The target is a TNase-like domain-containing protein from Hyphomicrobiales. The site of interest combines several strands with neighbouring loops, offering backbone groups, hydrophobic side chains and charges to a 94-residue minibinder.

Target sequence: MHRWMIAVACAAAVTCAQPAPAQTIEGTVTRVIDGDTFDFQALRIRLCGIDAPERGDGGHRQAMRALTALIEGRRVRCVPVGAGSVCDGRSKLFNRKRIVAQCYLGTHDIAARMVISGHACDWVKFSGGAYRGGCRK

Starting binder: SLEEILEEIITNYTDEEVRIEVRKLLKEIAEKGGLSEEQYDLMANLIVRMIIELRKELAKGDEDQDDAVKEVVSFIIKLIKSVLNGKSIELLID

Computed backbone of the complex, before any changes:
Amino acid sequence: MHRWMIAVACAAAVTCAQPAPAQTIEGTVTRVIDGDTFDFQALRIRLCGIDAPERGDGGHRQAMRALTALIEGRRVRCVPVGAGSVCDGRSKLFNRKRIVAQCYLGTHDIAARMVISGHACDWVKFSGGAYRGGCRK
Amino acid sequence: SLEEILEEIITNYTDEEVRIEVRKLLKEIAEKGGLSEEQYDLMANLIVRMIIELRKELAKGDEDQDDAVKEVVSFIIKLIKSVLNGKSIELLID
Repeated sequence: MHRWMIAVACAAAVTCAQPAPAQTIEGTVTRVIDGDTFDFQALRIRLCGIDAPERGDGGHRQAMRALTALIEGRRVRCVPVGAGSVCDGRSKLFNRKRIVAQCYLGTHDIAARMVISGHACDWVKFSGGAYRGGCRK
Repeated sequence: SLEEILEEIITNYTDEEVRIEVRKLLKEIAEKGGLSEEQYDLMANLIVRMIIELRKELAKGDEDQDDAVKEVVSFIIKLIKSVLNGKSIELLID
């Protein structure tokens, strides 16, 4: 008479709902347009939640050069808005010819680096304060 | 043409029809292009969301809808070409 007929299914610990995994797109940066906008492959990406100086504004060229030095020719990973970004629920996915996304170089948040370096400002309306620290131009 | 099909879908379909019919169209494209199910799902999710967001924006304003629709369609075509031509779009699950 075997004892294997007793199966004890241990109830696992009560678990909290796990967050959905972030979905990303990845590519090599081919061109920087300005301090918050760049091309990778055939796509144009707008960094969500920050505001860099526009063409004709002071600091535009410096912000563009800072982003270029950081990412041009390098492989970046982008989380489109709505797919697990810090801008989810506040920012649109698509802004006239651009995908709006939170992007990373390795583990470094690119938008955060642009704010910390003083080349972009946190845009709290869209970031929810994710890039707090102000801007320096 | 693909542009004309997308323009018709964006302009004349309900949001529910957009979600269904765009995915059907992209499924055919993905199968012919040899895309994985994950690449298809990423592409389809992005494109459906772009269309829904455009339609919400158009409902708010007095903008020339034809120009806005053509801009988004042009961008969608570029996205599809990027995915099909082996440019790196990878789904990363954290």

Every structure here is computed rather than measured, and every effect reflects how a prediction rates the interface. Each step edits the current lead, initially the starting binder, which has no reliable placement on the target. Target residues are always introduced as such; all others are the binder's.

Q: What does F75V do in helix 4?

A: It is predicted to improve binding greatly. The binder now takes a definite position, with V75 nestled against target F94, K97 and I99. A compact hydrophobic side chain probably fits where the phenyl ring is too bulky. This becomes the current lead.

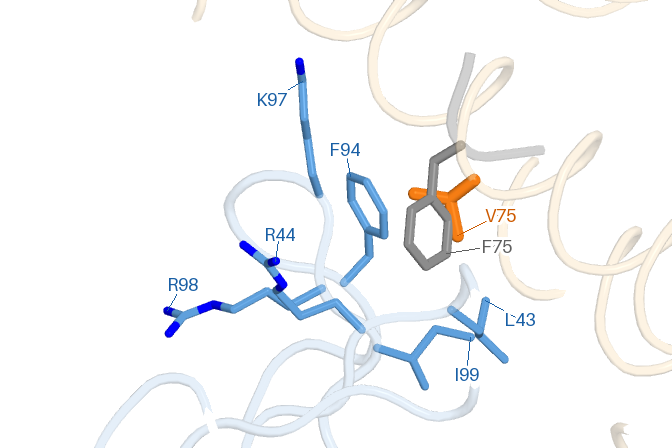
F75V near target F94, K97 and I99, with the old side chain gray, the new one orange and target residues blue. Only one of the repeated predictions is pictured each time, with dashes for its possible hydrogen bonds; the text follows the consensus of the predictions, so the two can differ.

Q: How does L46I+D94E, in helix 3 and at the C-terminus, fare?

A: The pair is predicted to impair binding severely and is dropped. L46 touches target I25, P80 and L93, whereas I46 reaches only the proline. D94 has a backbone hydrogen bond to target A22 and a salt bridge to target R77, but E94 holds no lasting contact. The whole binder shifts, and either edit could be responsible.

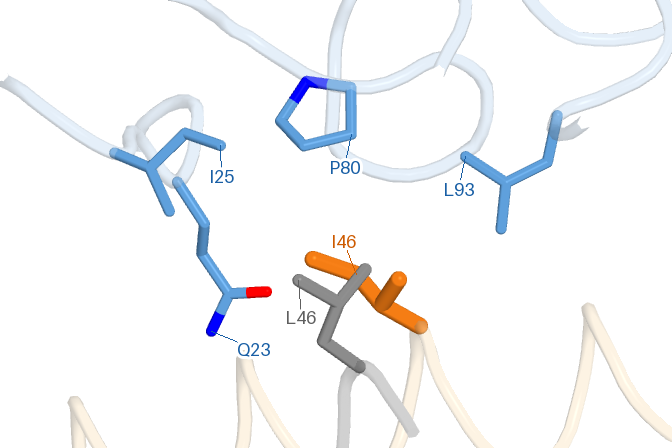
L46I beside target I25, P80 and L93.

Q: What about R49Q+V75A+L92Y, spanning helix 3, helix 4 and the binder's strand?

A: This step is predicted to impair binding sharply, so the current lead stays. In that design, R49 hydrogen-bonds to the backbone of target V81, V75 packs beside target F94, and L92 pairs backbones with target T24. The variant cannot be placed reliably, which leaves the cause unclear.

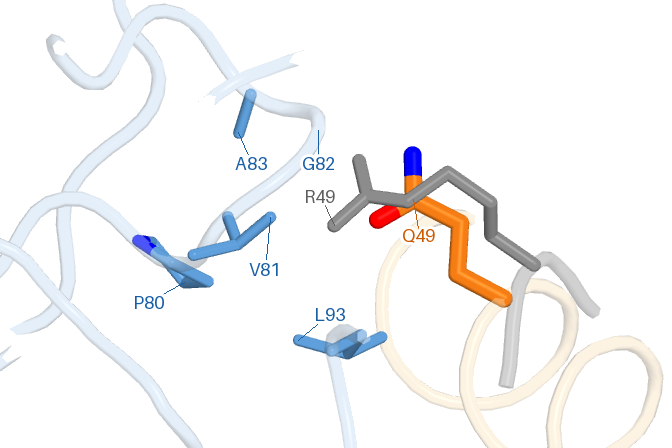
R49Q near target V81, G82 and L93.

Q: What follows from E71D+L92S+D94Q, in helix 4, the strand and the terminus?

A: These edits are predicted to improve binding, and all are kept. D71 adds target F94 to its contact with target K97. S92 preserves the backbone pairing with target T24 and adds a side-chain hydrogen bond to it. Q94 still bonds to target A22 but gives up the salt bridge. Serine's hydroxyl plausibly suits this polar spot, though its share cannot be isolated.

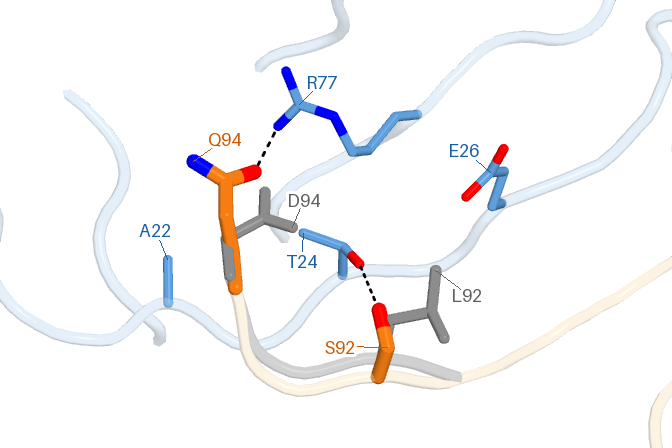
D94Q and L92S alongside target A22, T24, E26 and R77.

Q: What happens with E53W+E90A, in helix 3 and the strand?

A: Together they are predicted to impair binding heavily and are discarded. E53 normally hydrogen-bonds to the backbone of target L93, while E90 pairs backbones with target E26 and forms a salt bridge with target R75. Both carboxylates disappear, and no dependable binding position emerges.

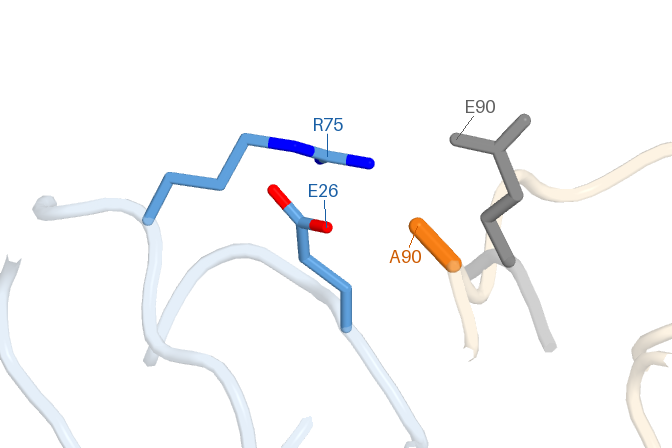
E90A near target E26 and R75, with the variant laid onto the earlier pose.

Q: And R49Y+D71Q+E90Y, across both helices and the strand?

A: Predicted binding is essentially unchanged, and the current lead stands. Y49 reproduces arginine's bond to target V81, and Q71 keeps target K97 while losing target F94. Y90 retains the backbone pairing, shedding both the attraction to target R75 and the like charge beside target E26. Those changes may offset each other.

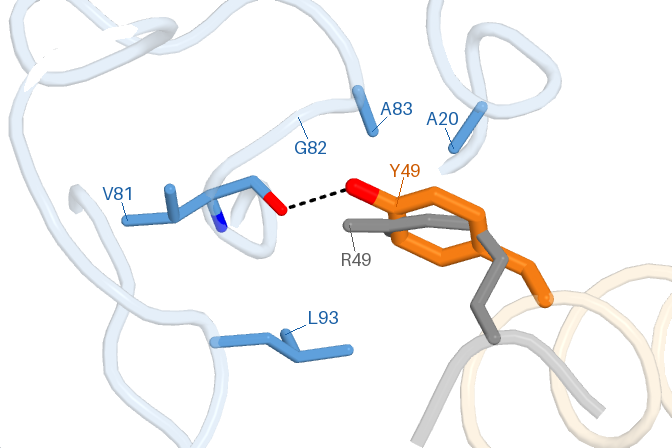
R49Y beside target V81, G82 and L93.

Q: What does E53I do by itself in helix 3?

A: It is predicted to impair binding and is not kept. Isoleucine still rests against target L93 but cannot hydrogen-bond to its backbone through the side chain. This suggests that packing alone is not enough here.

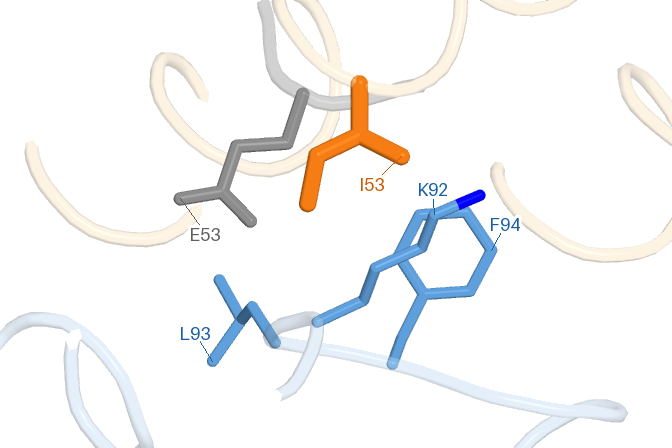
E53I next to target K92, L93 and F94.

Q: One helical turn along, what comes of E57L?

A: This edit is also predicted to impair binding, so E57 stays. A salt bridge to target K92 is traded for contact with target F94, and nearby E53 loses its bond to the target backbone. The added hydrophobic contact apparently fails to repay those polar losses.

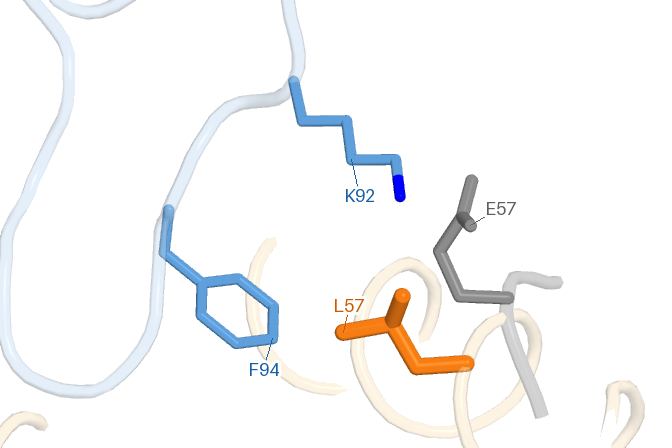
E57L with target K92 and F94.

Q: Does I93L in the strand make a difference?

A: It is predicted to leave binding about the same and is not adopted. Leucine keeps isoleucine's contact with target Q23 and also reaches target P21, a reminder that an extra contact need not bring a benefit.

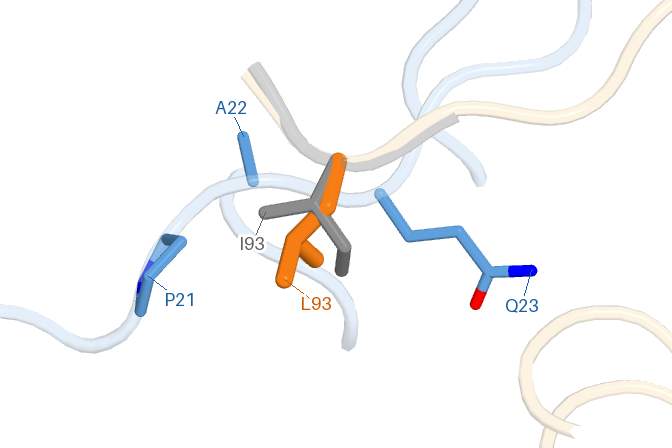
I93L near target P21, A22 and Q23.

Q: How does L42F in helix 3 play out?

A: It is predicted to improve binding and joins the current lead. L42 meets only target Q23, whereas F42 spreads across target Q23, T24 and P80. The broad ring seems to cover this surface more fully. Elsewhere, S92 gains a hydrogen bond to target E26.

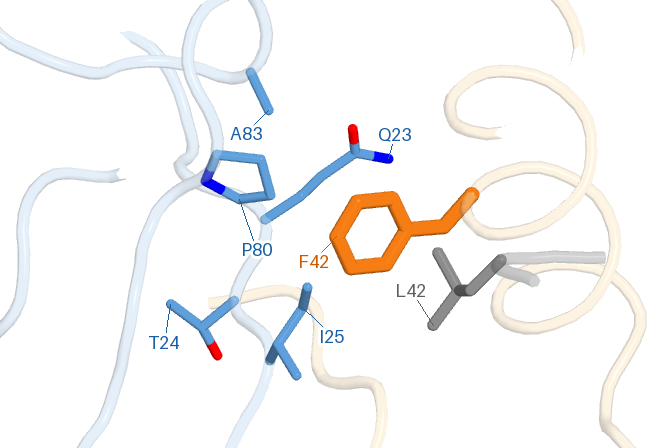
L42F beside target Q23, T24 and P80.

Q: What is the effect of V72S+L91V+S92A, in helix 4 and the strand?

A: The trio is predicted to impair binding and is set aside. Position 72 still touches target F94. However, position 91 loses its faint contacts, A92 lacks serine's bonds to target T24 and E26, and Q94 lets go of target A22. The strand's end appears to peel away, though no single edit can be blamed.

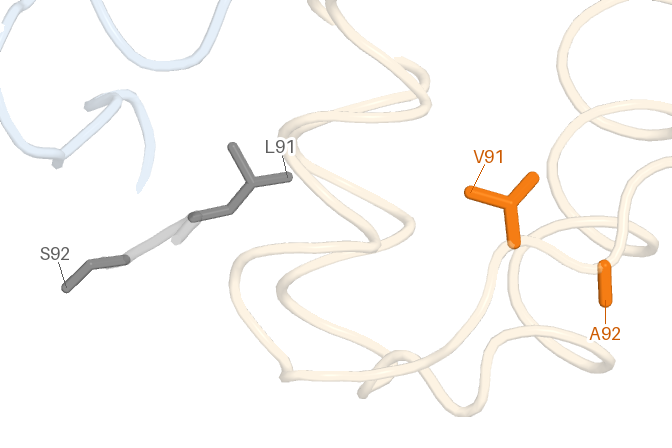
S92A and L91V, with the previous binder laid onto the new pose.

Q: What about I89W, in the loop before the strand?

A: It is predicted to impair binding strongly, and I89 remains. Isoleucine contacts target I25 and F40, while tryptophan manages only the former. Its large, rigid ring probably cannot settle against both.

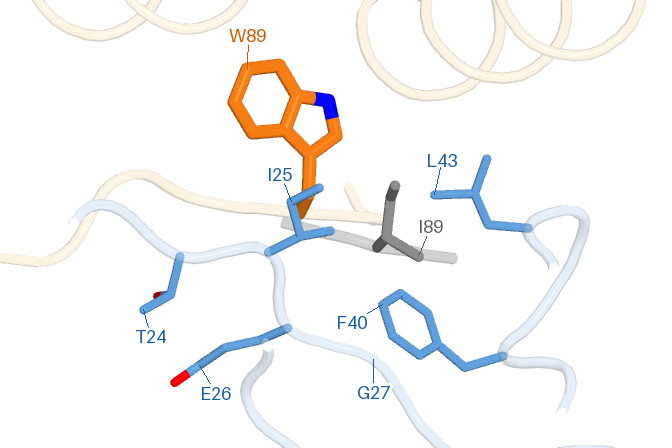
I89W near target I25, F40 and L43.

Q: Back in helix 3, what does M50R do?

A: It is predicted to impair binding severely and is rejected. Both side chains lie against target L93 and F94, but arginine brings a charge to this hydrophobic patch, where shedding water is likely costly. E53 also loses its hold on target L93.

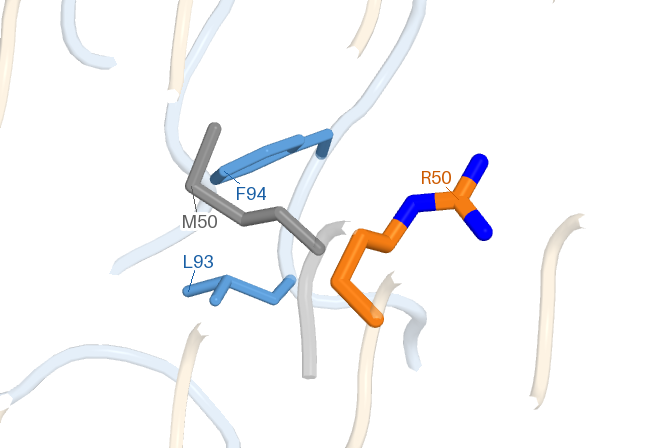
M50R against target L93 and F94.

Q: How does helix 4 take L79F?

A: Binding is predicted to stay much as it is, so L79 is retained. Either residue packs against target L43, suggesting room for a ring but little reward for one.

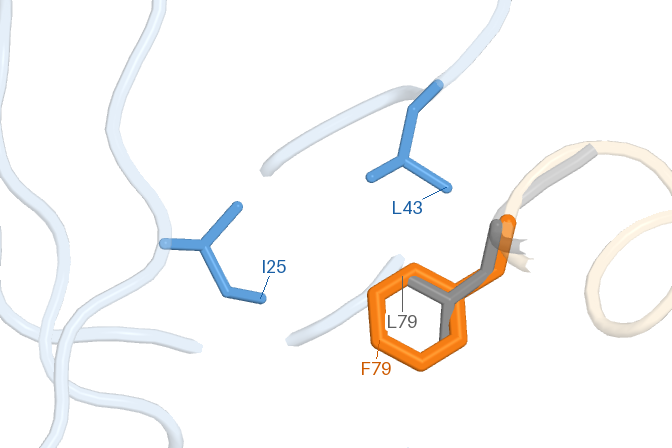
L79F with target I25 and L43.

Q: What results from E53M+E57D+I93L, in helix 3 and the strand?

A: This combination is predicted to impair binding greatly and is dropped. D57 forms a salt bridge with target K92, which E57 only grazes in the current lead, and the new leucine rests on target Q23. M53 keeps its packing but loses the hydrogen bond to target L93. That echoes E53I, making it a plausible contributor.

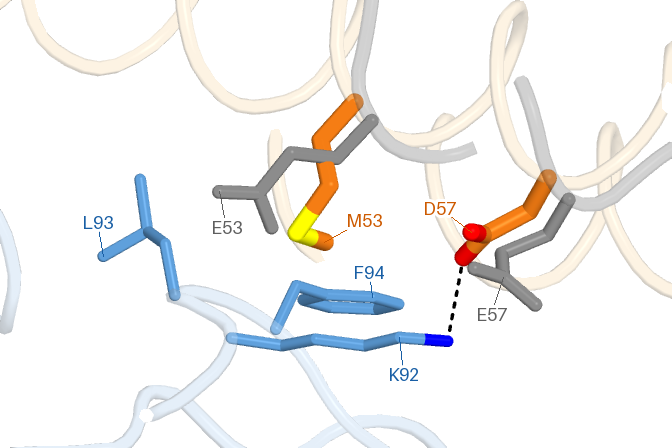
E53M and E57D beside target K92, L93 and F94.

Q: Where does R49N+V72E+V75T, in helices 3 and 4, take the design?

A: It is predicted to impair binding sharply, leaving the current lead in place. The shorter N49 loses the bond to target V81, E72 only brushes target F94, and T75 keeps target F94 and I99 but loses target K97. Reduced reach and added polarity around the target's phenyl ring may both matter.

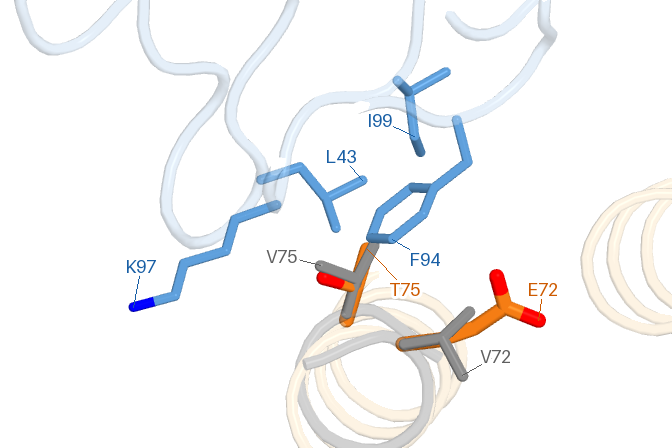
V75T and V72E near target F94, K97 and I99.

Q: How about L46W+V72D+S92T, in both helices and the strand?

A: These edits are predicted to impair binding heavily, and none is kept. W46 stays on target P80 but swaps target L93 for target I25 and I99. T92 moves its side-chain bond from target E26 to target T24. D72 puts a charge against target F94, a likely cost that this step cannot separate from the others.

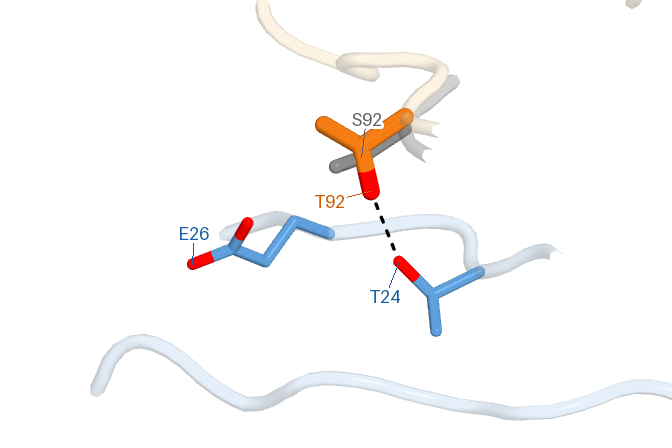
S92T alongside target T24 and E26.

Q: What does E57D+I89V do, in helix 3 and the loop before the strand?

A: The pair is predicted to improve binding and enters the current lead. D57 turns a glancing contact with target K92 into a salt bridge, while V89 keeps target I25 and F40 with less bulk. Either could help, and the gain suggests that E57D alone does not explain the earlier loss with E53M+E57D+I93L.

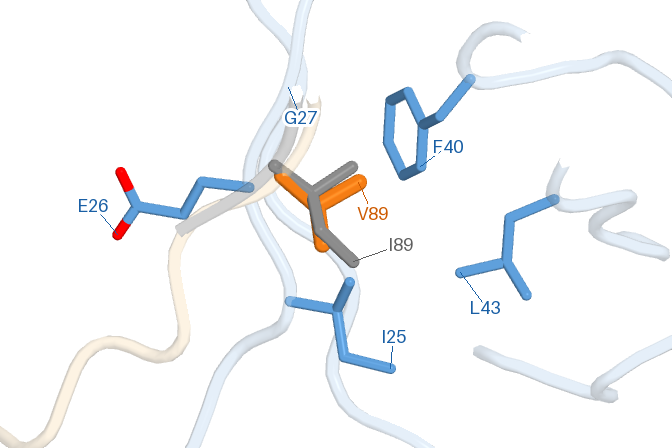
I89V near target I25, F40 and L43.

Q: What happens with F42R in helix 3?

A: It is predicted to impair binding, so F42 stays. Arginine finds no stable partner where the ring covers target Q23, T24 and P80, and L46 slips off target P80 and L93. A flexible, charged chain seems a poor substitute for a hydrophobic face.

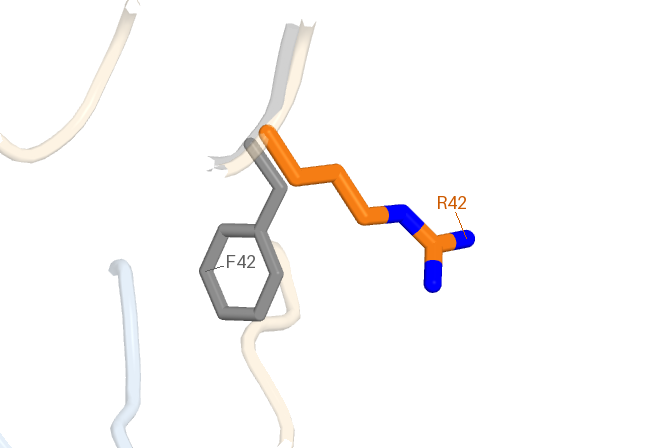
F42R, with the previous binder laid onto the new pose.

The best design overall carries L42F+E57D+E71D+F75V+I89V+L92S+D94Q. It has a confidently modelled interface and is predicted to bind far better than the start.

Final binder: SLEEILEEIITNYTDEEVRIEVRKLLKEIAEKGGLSEEQYDFMANLIVRMIIELRKDLAKGDEDQDDAVKDVVSVIIKLIKSVLNGKSVELSIQ

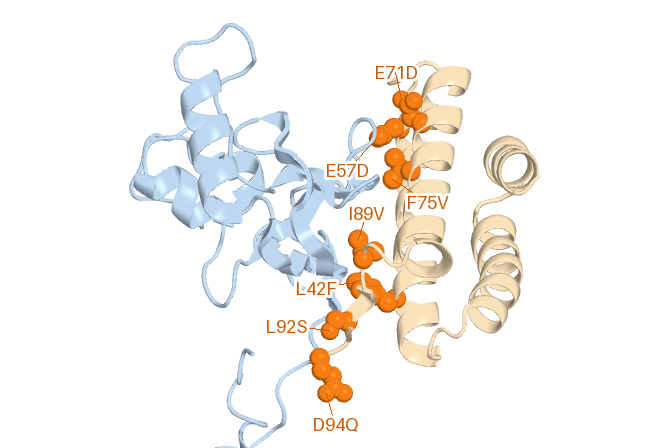
The final complex, with the target pale blue, the binder pale orange and side chains that differ from the start as orange spheres.

For this target, the predictions favor two helices lying over a hydrophobic patch, plus a strand and terminus whose backbone at positions 90, 92 and 94 pairs with target E26, T24 and A22. The helices do best with an aromatic ring at 42 and with nonpolar L46, M50, V72 and V75 covering target P80, L93, F94 and I99. Positions 75 and 89 prefer compact, branched side chains, while 79 and 93 tolerate the hydrophobic swaps tried.

Around that core, the predictions favor glutamate at 53 and a long hydrogen-bond donor at 49, both reaching the target backbone, along with an acid at 57 facing target K92. Aspartate at 71 near target K97 and serine at 92 near target E26 also fit, though their support comes from combined edits. The changes to avoid are bulky rings at 75 or 89, arginine at 42 or 50, hydrophobic replacements at 53 or 57, and probably acids at 72.